Editing a minibinder against an Acetobacter acyl-CoA synthetase

The target is an acyl-CoA synthetase from Acetobacter, possibly just one domain of it: MPHLFRTLGLFCATITATPALAQDTPPATSAQMYTGSMAGGQGTLKLVQTGDETFAEVSVVGDTCAGSAEGAAARHGTTWVVTTDPEYNGQSCRITFRMGAHGVIGSEEQNCAPYHNGACAFTHAQLARTAQ

The starting design is an 80-residue minibinder: NELLELYERVREEFYQGAQQALERANPEAREEILERVAVAEELLAQMREAAERGDGEGTRYFANNVKDVLMIIEYKAAQN

A model of the two together, with the target as the first chain:
């Protein structure tokens, strides 16, 4: 699935292998998927952790509505907070996911209206952890 | 023009995805998908207009809306 806004290739410089320096070991990458419901439809949260950084992709889709957002994810205790790059007059969409033992047990959003339509929103998430 | 190149990529991806969805869809889903294609075509026209005037924020806004329509189309095509 190509991402139209991210056509830049991932030509990371993985060719530099100087064992004495051990400075550019590629960071470990892991992904975790959560699926279930959000307001208006079927919801998905994908967290991709690379080293100490985490990137999130959030989506919701129903019969008549959809939405998606992506951005940096920061963990705060039992929550993940996803923040988009500022696109509209310096505003960022912010999505807060509450984590329980088996997945996401709730969510709220701020400034996310441009990222969804109709009855769809990133709120009220109830998402189960799924196999990657 | 970078924005017009983005428009052409979004348009190409939309029609490719919509065509694939139509090929898989049952007759009821096909009718609904075609209605959504008409919505996406209006959004693509607005995206092109924003791109022609150099409005990067507007271009990305309409691109995201086209992506949303494609998501709905793919969702409907996947229903059994």
């Amino acid at each position: 699935m190509p991402h139209l806004f991210r056509t830049l290739g991932l030509f990371c410089a993985t060719i530099t292998a100087t064992p004495a320096l051990a400075q550019d070991t590629p960071p470990a990458t892991s992904a975790q998927m959560y699926t279930g419901s959000m307001a208006g439809g079927q919801g998905t949260l994908k967290l991709v952790q690379t080293g100490d950084e985490t990137f999130a992709e959030v989506s919701v889709v129903g019969d008549t509505c959809a939405g998606s957002a992506e951005g940096a994810a920061a963990r705060h205790g039992t929550t993940w907070v996803v923040t988009t790059d500022p696109e509209y007059n310096g505003q960022s969409c912010r999505i807060t996911f509450r984590m329980g033992a088996h997945g996401v047990i709730g969510s709220e959003e701020q400034n996310c209206a441009p990222y969804h339509n109709g009855a769809c929103a990133f709120t009220h998430a109830q998402l189960a952890r799924t196999a990657q | 023009n970078e924005l017009l190149e983005l428009y052409e990529r979004v348009r190409e991806e939309f029609y490719q995805g919509a065509q694939q969805a139509l090929e898989r869809a049952n007759p009821e889903a096909r009718e609904e998908i075609l209605e959504r294609v008409a919505v996406a075509e209006e959004l693509l026209a607005q995206m092109r207009e924003a791109a022609e005037r150099g409005d990067g924020e507007g271009t990305r806004y309409f691109a995201n809306n086209v992506k949303d329509v494609l998501m709905i189309i793919e969702y409907k095509a996947a229903q059994n």

The site includes the target's strand residues V61 and A66, the G62–C65 loop between them, and nearby loop residues Y88 and N117. The binder meets it mainly through helix 3. Binder E57 and Y61 rest against target Y88, binder D68 hydrogen-bonds to target N117, and binder M71, I72 and Y75 cover the target's V61–A66 stretch. Binder R36, K76 and Q79 hydrogen-bond to target D63, while L6 and V10 of helix 1 touch target L4.

All structures and binding outcomes here are computed predictions, not measurements. Each candidate edits the binder and is compared with the baseline, the best design so far.

1. For binding to the target, I72->L is predicted to be strongly detrimental. In the baseline, I72 on helix 3 sits against target C65 and A66; with leucine, the binder has no reliable placement. The two side chains are equal in size and both hydrophobic, so this spot probably depends on shape, with isoleucine's branch near the backbone fitting better. I72 stays.

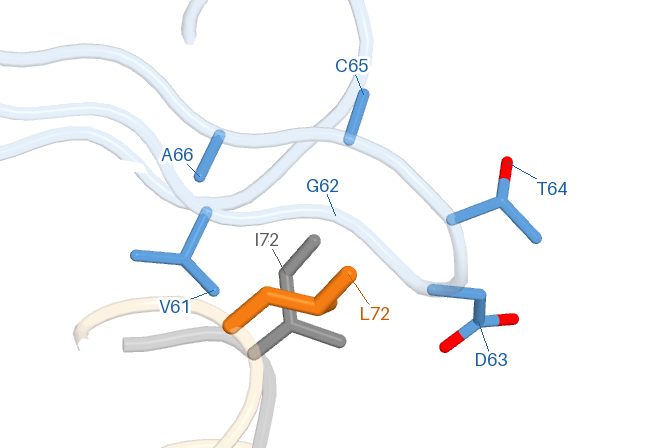
I72->L beside target C65 and A66, with the old side chain in gray, the new one in orange and target residues in blue. Throughout, dashed lines are the polar contacts of just the one model drawn; the text follows the consensus of the predictions, so the two can differ.

2. As I read the prediction, D68->Y/K76->E is a large loss for binding. On helix 3, D68 touches target A66 and bonds to N117, while K76 lies against target D63 and bonds to its backbone. The candidate's position on the target is uncertain. Glutamate may be repelled by D63, and tyrosine may be too bulky, but the paired edits cannot separate these explanations. Neither is kept.

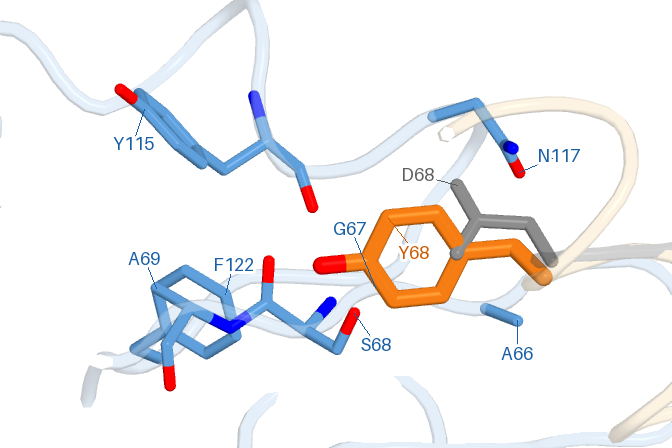
D68->Y, with the candidate laid onto the baseline pose, near target A66, S68, Y115 and N117.

3. The K67->S/M71->Y variant of the binder loses much of its predicted affinity. K67 only grazes target S68, whereas M71, a turn further along helix 3, lies on target V61 and A66. No convincing pose emerges after the edits. A rigid ring may not fit where flexible methionine does, although the serine could also contribute. The baseline stands.

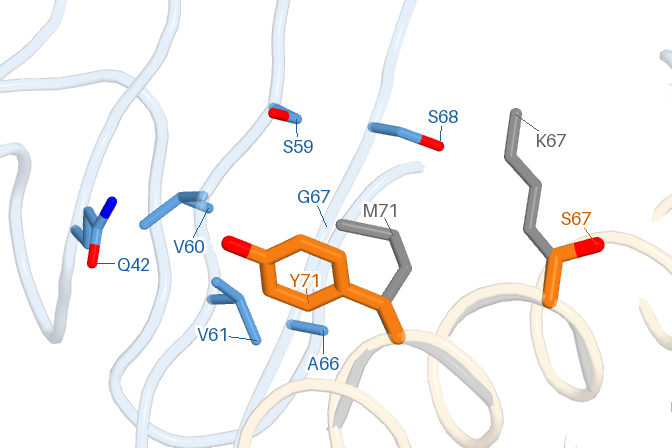
K67->S/M71->Y, superimposed on the baseline pose, with target S59, V61, A66 and S68.

4. The modelled effect of L6->F on binding is neutral. Leucine on helix 1 rests against target L4, which phenylalanine only brushes. The pose shifts, and binder K76 stops packing against target D63. Neither packing contact therefore seems essential, and the edit is not carried forward.

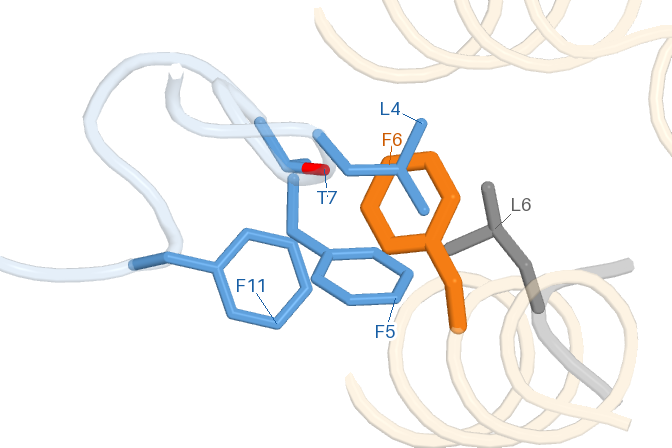
L6->F near target L4, F5, T7 and F11.

5. The Y61->Q variant is predicted to be a far weaker binder than the baseline. Y61 on helix 3 leans against target Y88, and with glutamine the binder cannot be placed with confidence. The likely reason is that a flexible polar amide cannot replace the broad surface one aromatic ring offers another. Y61 stays.

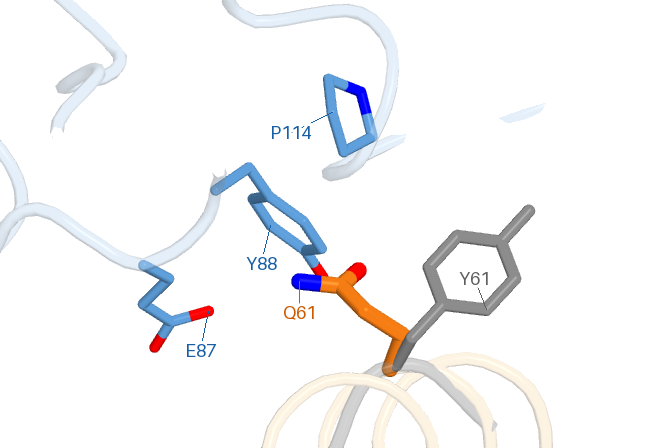
Y61->Q, overlaid on the baseline pose, with target E87, Y88 and P114.

6. K76->A greatly destabilizes the modelled complex. Alanine removes the helix 3 lysine's packing and backbone hydrogen bond at target D63, and no dependable pose remains. Since candidate 4 loses that packing harmlessly, the hydrogen bond or the positive charge is probably what matters. K76 stays, and its loss alone might account for candidate 2.

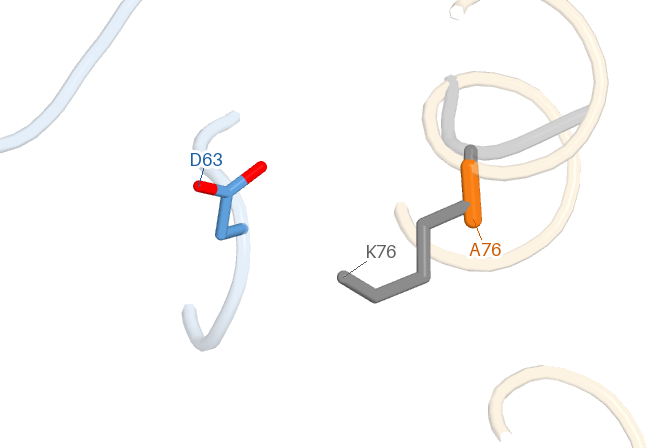
K76->A, laid onto the baseline pose, beside target D63.

7. For binding to the target, L6->Y/R53->N is predicted to be neutral. Tyrosine gives up the helix 1 contact with target L4, and the pose shifts. Position 53 on helix 2 makes no lasting target contact with either side chain. Again the L4 contact looks dispensable, and the baseline is unchanged.

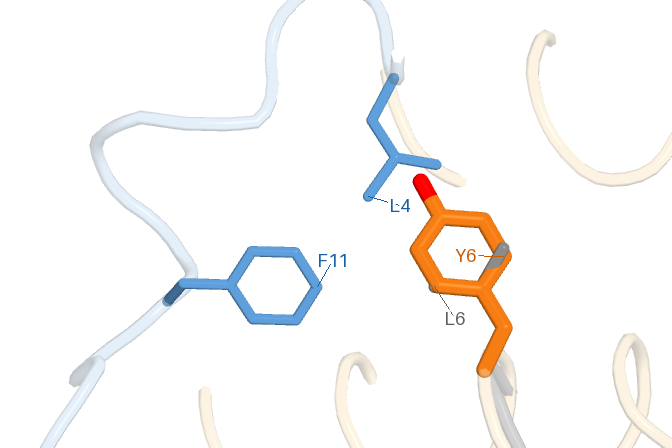
L6->Y, with the old binder laid onto the new pose, near target L4 and F11.

8. The way I see it, F62->Y is a predicted gain for binding. Neither ring at this helix 3 position holds a contact with the target, and binder K76 loses its packing against target D63. The contacts do not explain the improvement. This candidate becomes the baseline.

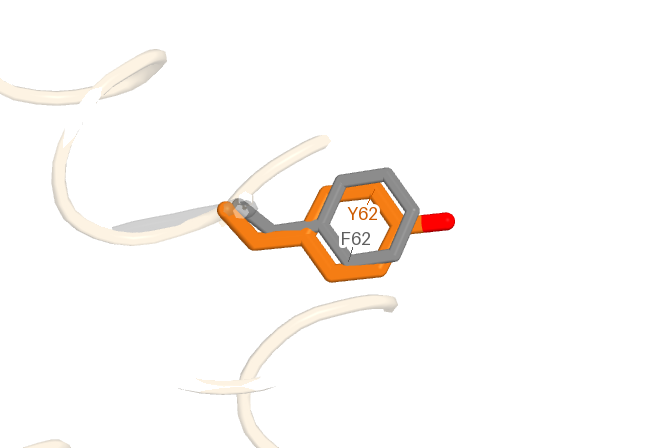
F62->Y, with no target residue close enough to be drawn.

9. The R60->N/K67->R variant loses predicted affinity. In the baseline, these helix 3 residues skim the target, R60 at E87 and Y88, and K67 at S68. In the shifted pose, N60 brushes target F5 and R6, and R67 lies against F5. Trading the main site's light contacts for the target's N-terminal segment appears unhelpful, though neither edit can be blamed alone. Both are dropped.

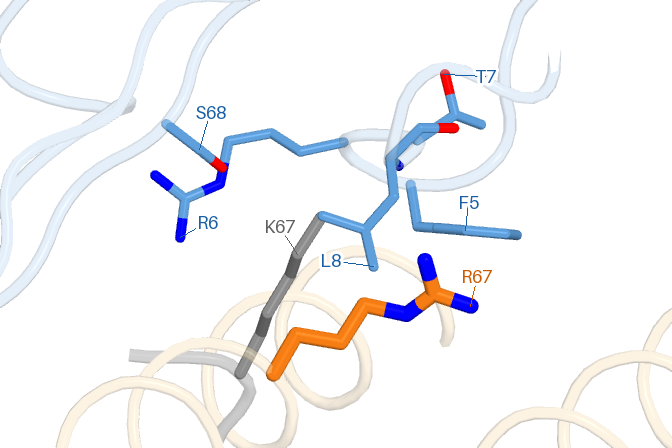
K67->R with target F5, R6 and S68.

10. The computed effect of D68->L on binding is strongly positive. Aspartate touches target A66 and hydrogen-bonds to N117; leucine gives up that bond and spreads across target A66, G67, S68 and H116. Elsewhere on helix 3, Y61 gains contact with target P114 and M71 with target S68, while N64 switches its hydrogen bond from target Y88 to the P114 backbone. Burying a charge is costly, so leucine probably lets the helix settle more snugly, without the bulk of the tyrosine in candidate 2. The edit joins F62->Y in the baseline.

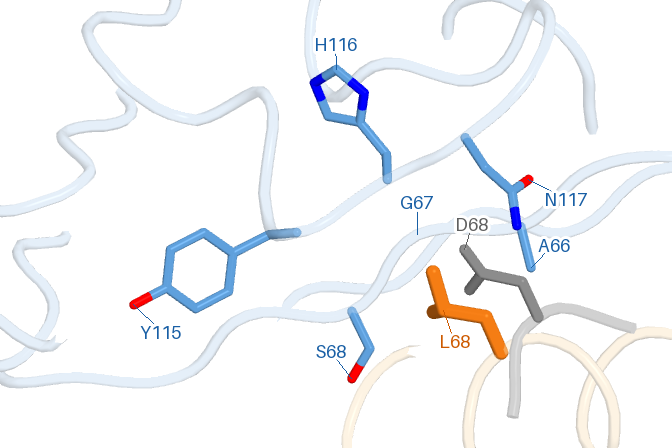
D68->L among target A66, G67, S68, H116 and N117.

11. The V10->M/E74->Q variant is about the same as the baseline in predicted binding. V10 on helix 1 now touches target F5, a contact that methionine does not maintain. Position 74 on helix 3 has no persistent target partner before or after. Helix 1 once more seems to contribute little directly, and neither edit is kept.

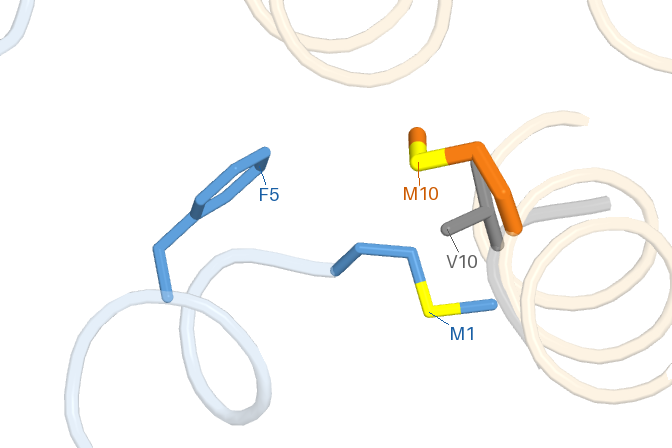
V10->M near target M1 and F5.

12. L68->A/Y75->V greatly destabilizes the predicted complex. Alanine retains target G67 and S68 but loses A66 and H116. Y75, late in helix 3, covers target Q42, V61, G62 and D63, whereas valine meets target T35 in a different pose. Shrinking both side chains probably removes too much of the surface that locates the helix, though their shares are unknown. The baseline stands.

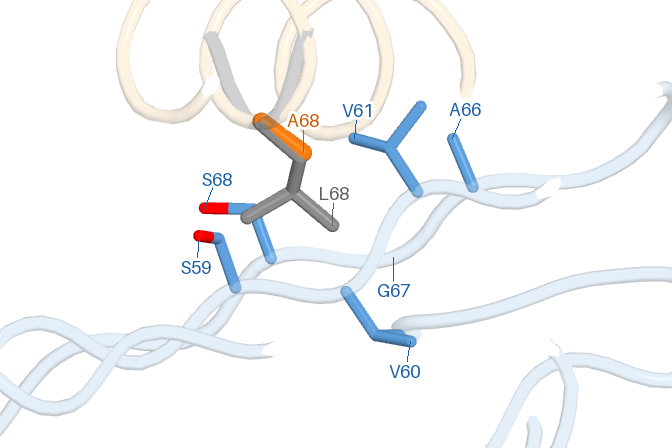
L68->A, with the old binder laid onto the new pose, near target V61, A66, G67 and S68.

13. For binding to the target, Y75->N is expected to be neutral. Asparagine loses much of the ring's coverage, but still touches target V61 and adds a hydrogen bond to the backbone of target G62. That bond may compensate, so an aromatic ring does not appear essential here. The baseline keeps Y75.

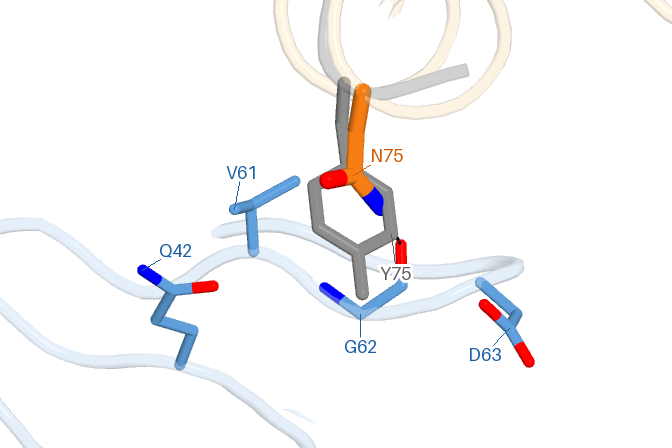
Y75->N beside target Q42, V61, G62 and D63.

14. As I see it, R36->F/N64->H is a gain for modelled binding. On helix 2, arginine only skims target D63 and T64, while phenylalanine settles against T64. On helix 3, histidine exchanges asparagine's bond to the target P114 backbone for one to the S68 backbone, and lies against target S68 and Y115. Both rings add packing, so either or both could be responsible. The pair enters the baseline.

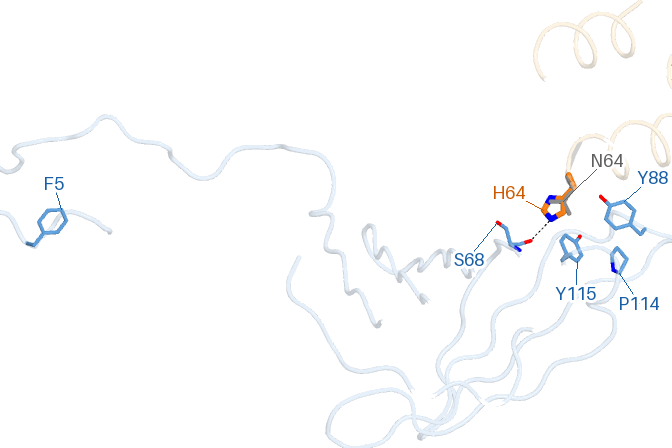
N64->H among target S68, Y88, P114 and Y115.

15. The H64->P/N65->K variant suffers a large loss of predicted affinity. Proline loses histidine's contacts with target S68 and Y115. N65 lightly touches target P114 and N117, and lysine grazes only P114. Binder Y61 also parts from target Y88 and P114, and binder E57 loses its bond to the target N89 backbone. Proline may distort helix 3, which would explain these wider losses, but lysine's role is not isolated. Both edits are dropped.

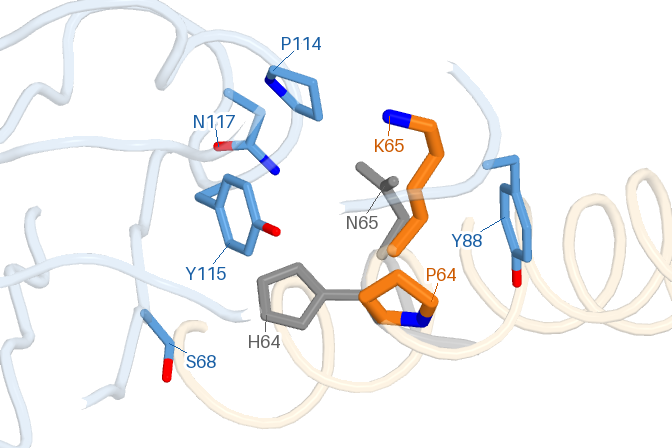
H64->P/N65->K with target S68, Y88, P114, Y115 and N117.

16. The predicted effect of R60->E on binding is neutral. Either side chain at this helix 3 position makes only glancing contact with target Y88, and binder M71 picks up target V61. Tolerance of a charge reversal suggests that position 60 is peripheral. The baseline keeps arginine.

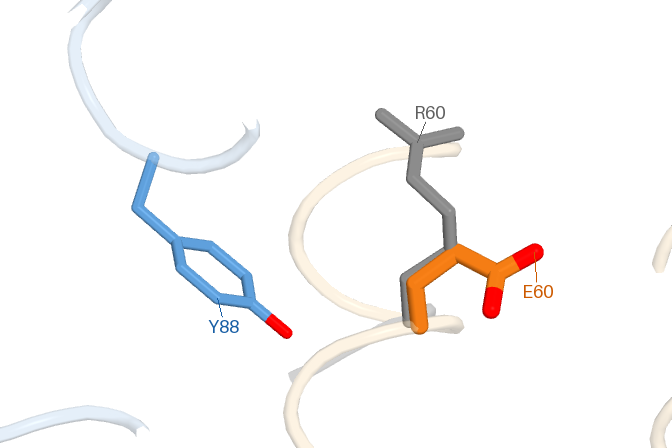
R60->E beside target Y88.

The best design is candidate 14, which carries R36->F/F62->Y/N64->H/D68->L. It is predicted to bind far better than the start, with a confidently modelled interface.

Its sequence is: NELLELYERVREEFYQGAQQALERANPEAREEILEFVAVAEELLAQMREAAERGDGEGTRYYAHNVKLVLMIIEYKAAQN

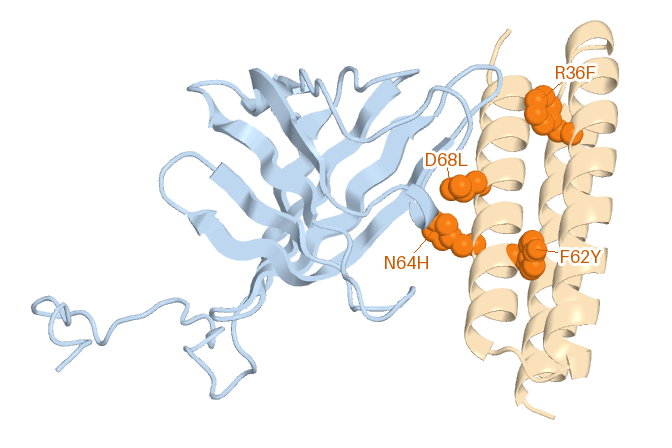
The whole final complex, with the target in pale blue, the binder in pale orange and side chains that differ from the start as orange spheres.

Against this target, the predictions favor an interface carried by helix 3, with a closely fitting hydrophobic center. The clearest preferences are leucine at binder position 68, over target A66–S68 and H116, and isoleucine at 72, over target T64–A66. Methionine at 71 accompanies them, though it is tested only in a pair. At one end, the predictions favor aromatic Y61 against target Y88 and P114, with binder E57 alongside. At the other, they favor K76 bonding to the target D63 backbone, with binder Q79 also bonding to D63. Binder H64 and F36 help as a pair, Y62 helps for no evident reason, and position 75 accepts either a broad ring or a hydrogen-bonding asparagine.

The predictions argue against changing the branching at binder position 72, or removing the ring at 61 or the lysine at 76. Paired edits also caution against tyrosine at 68 or 71, proline within helix 3, and shrinking 68 and 75 together. Edits at the binder positions that meet the target's N-terminal segment bring no predicted gain.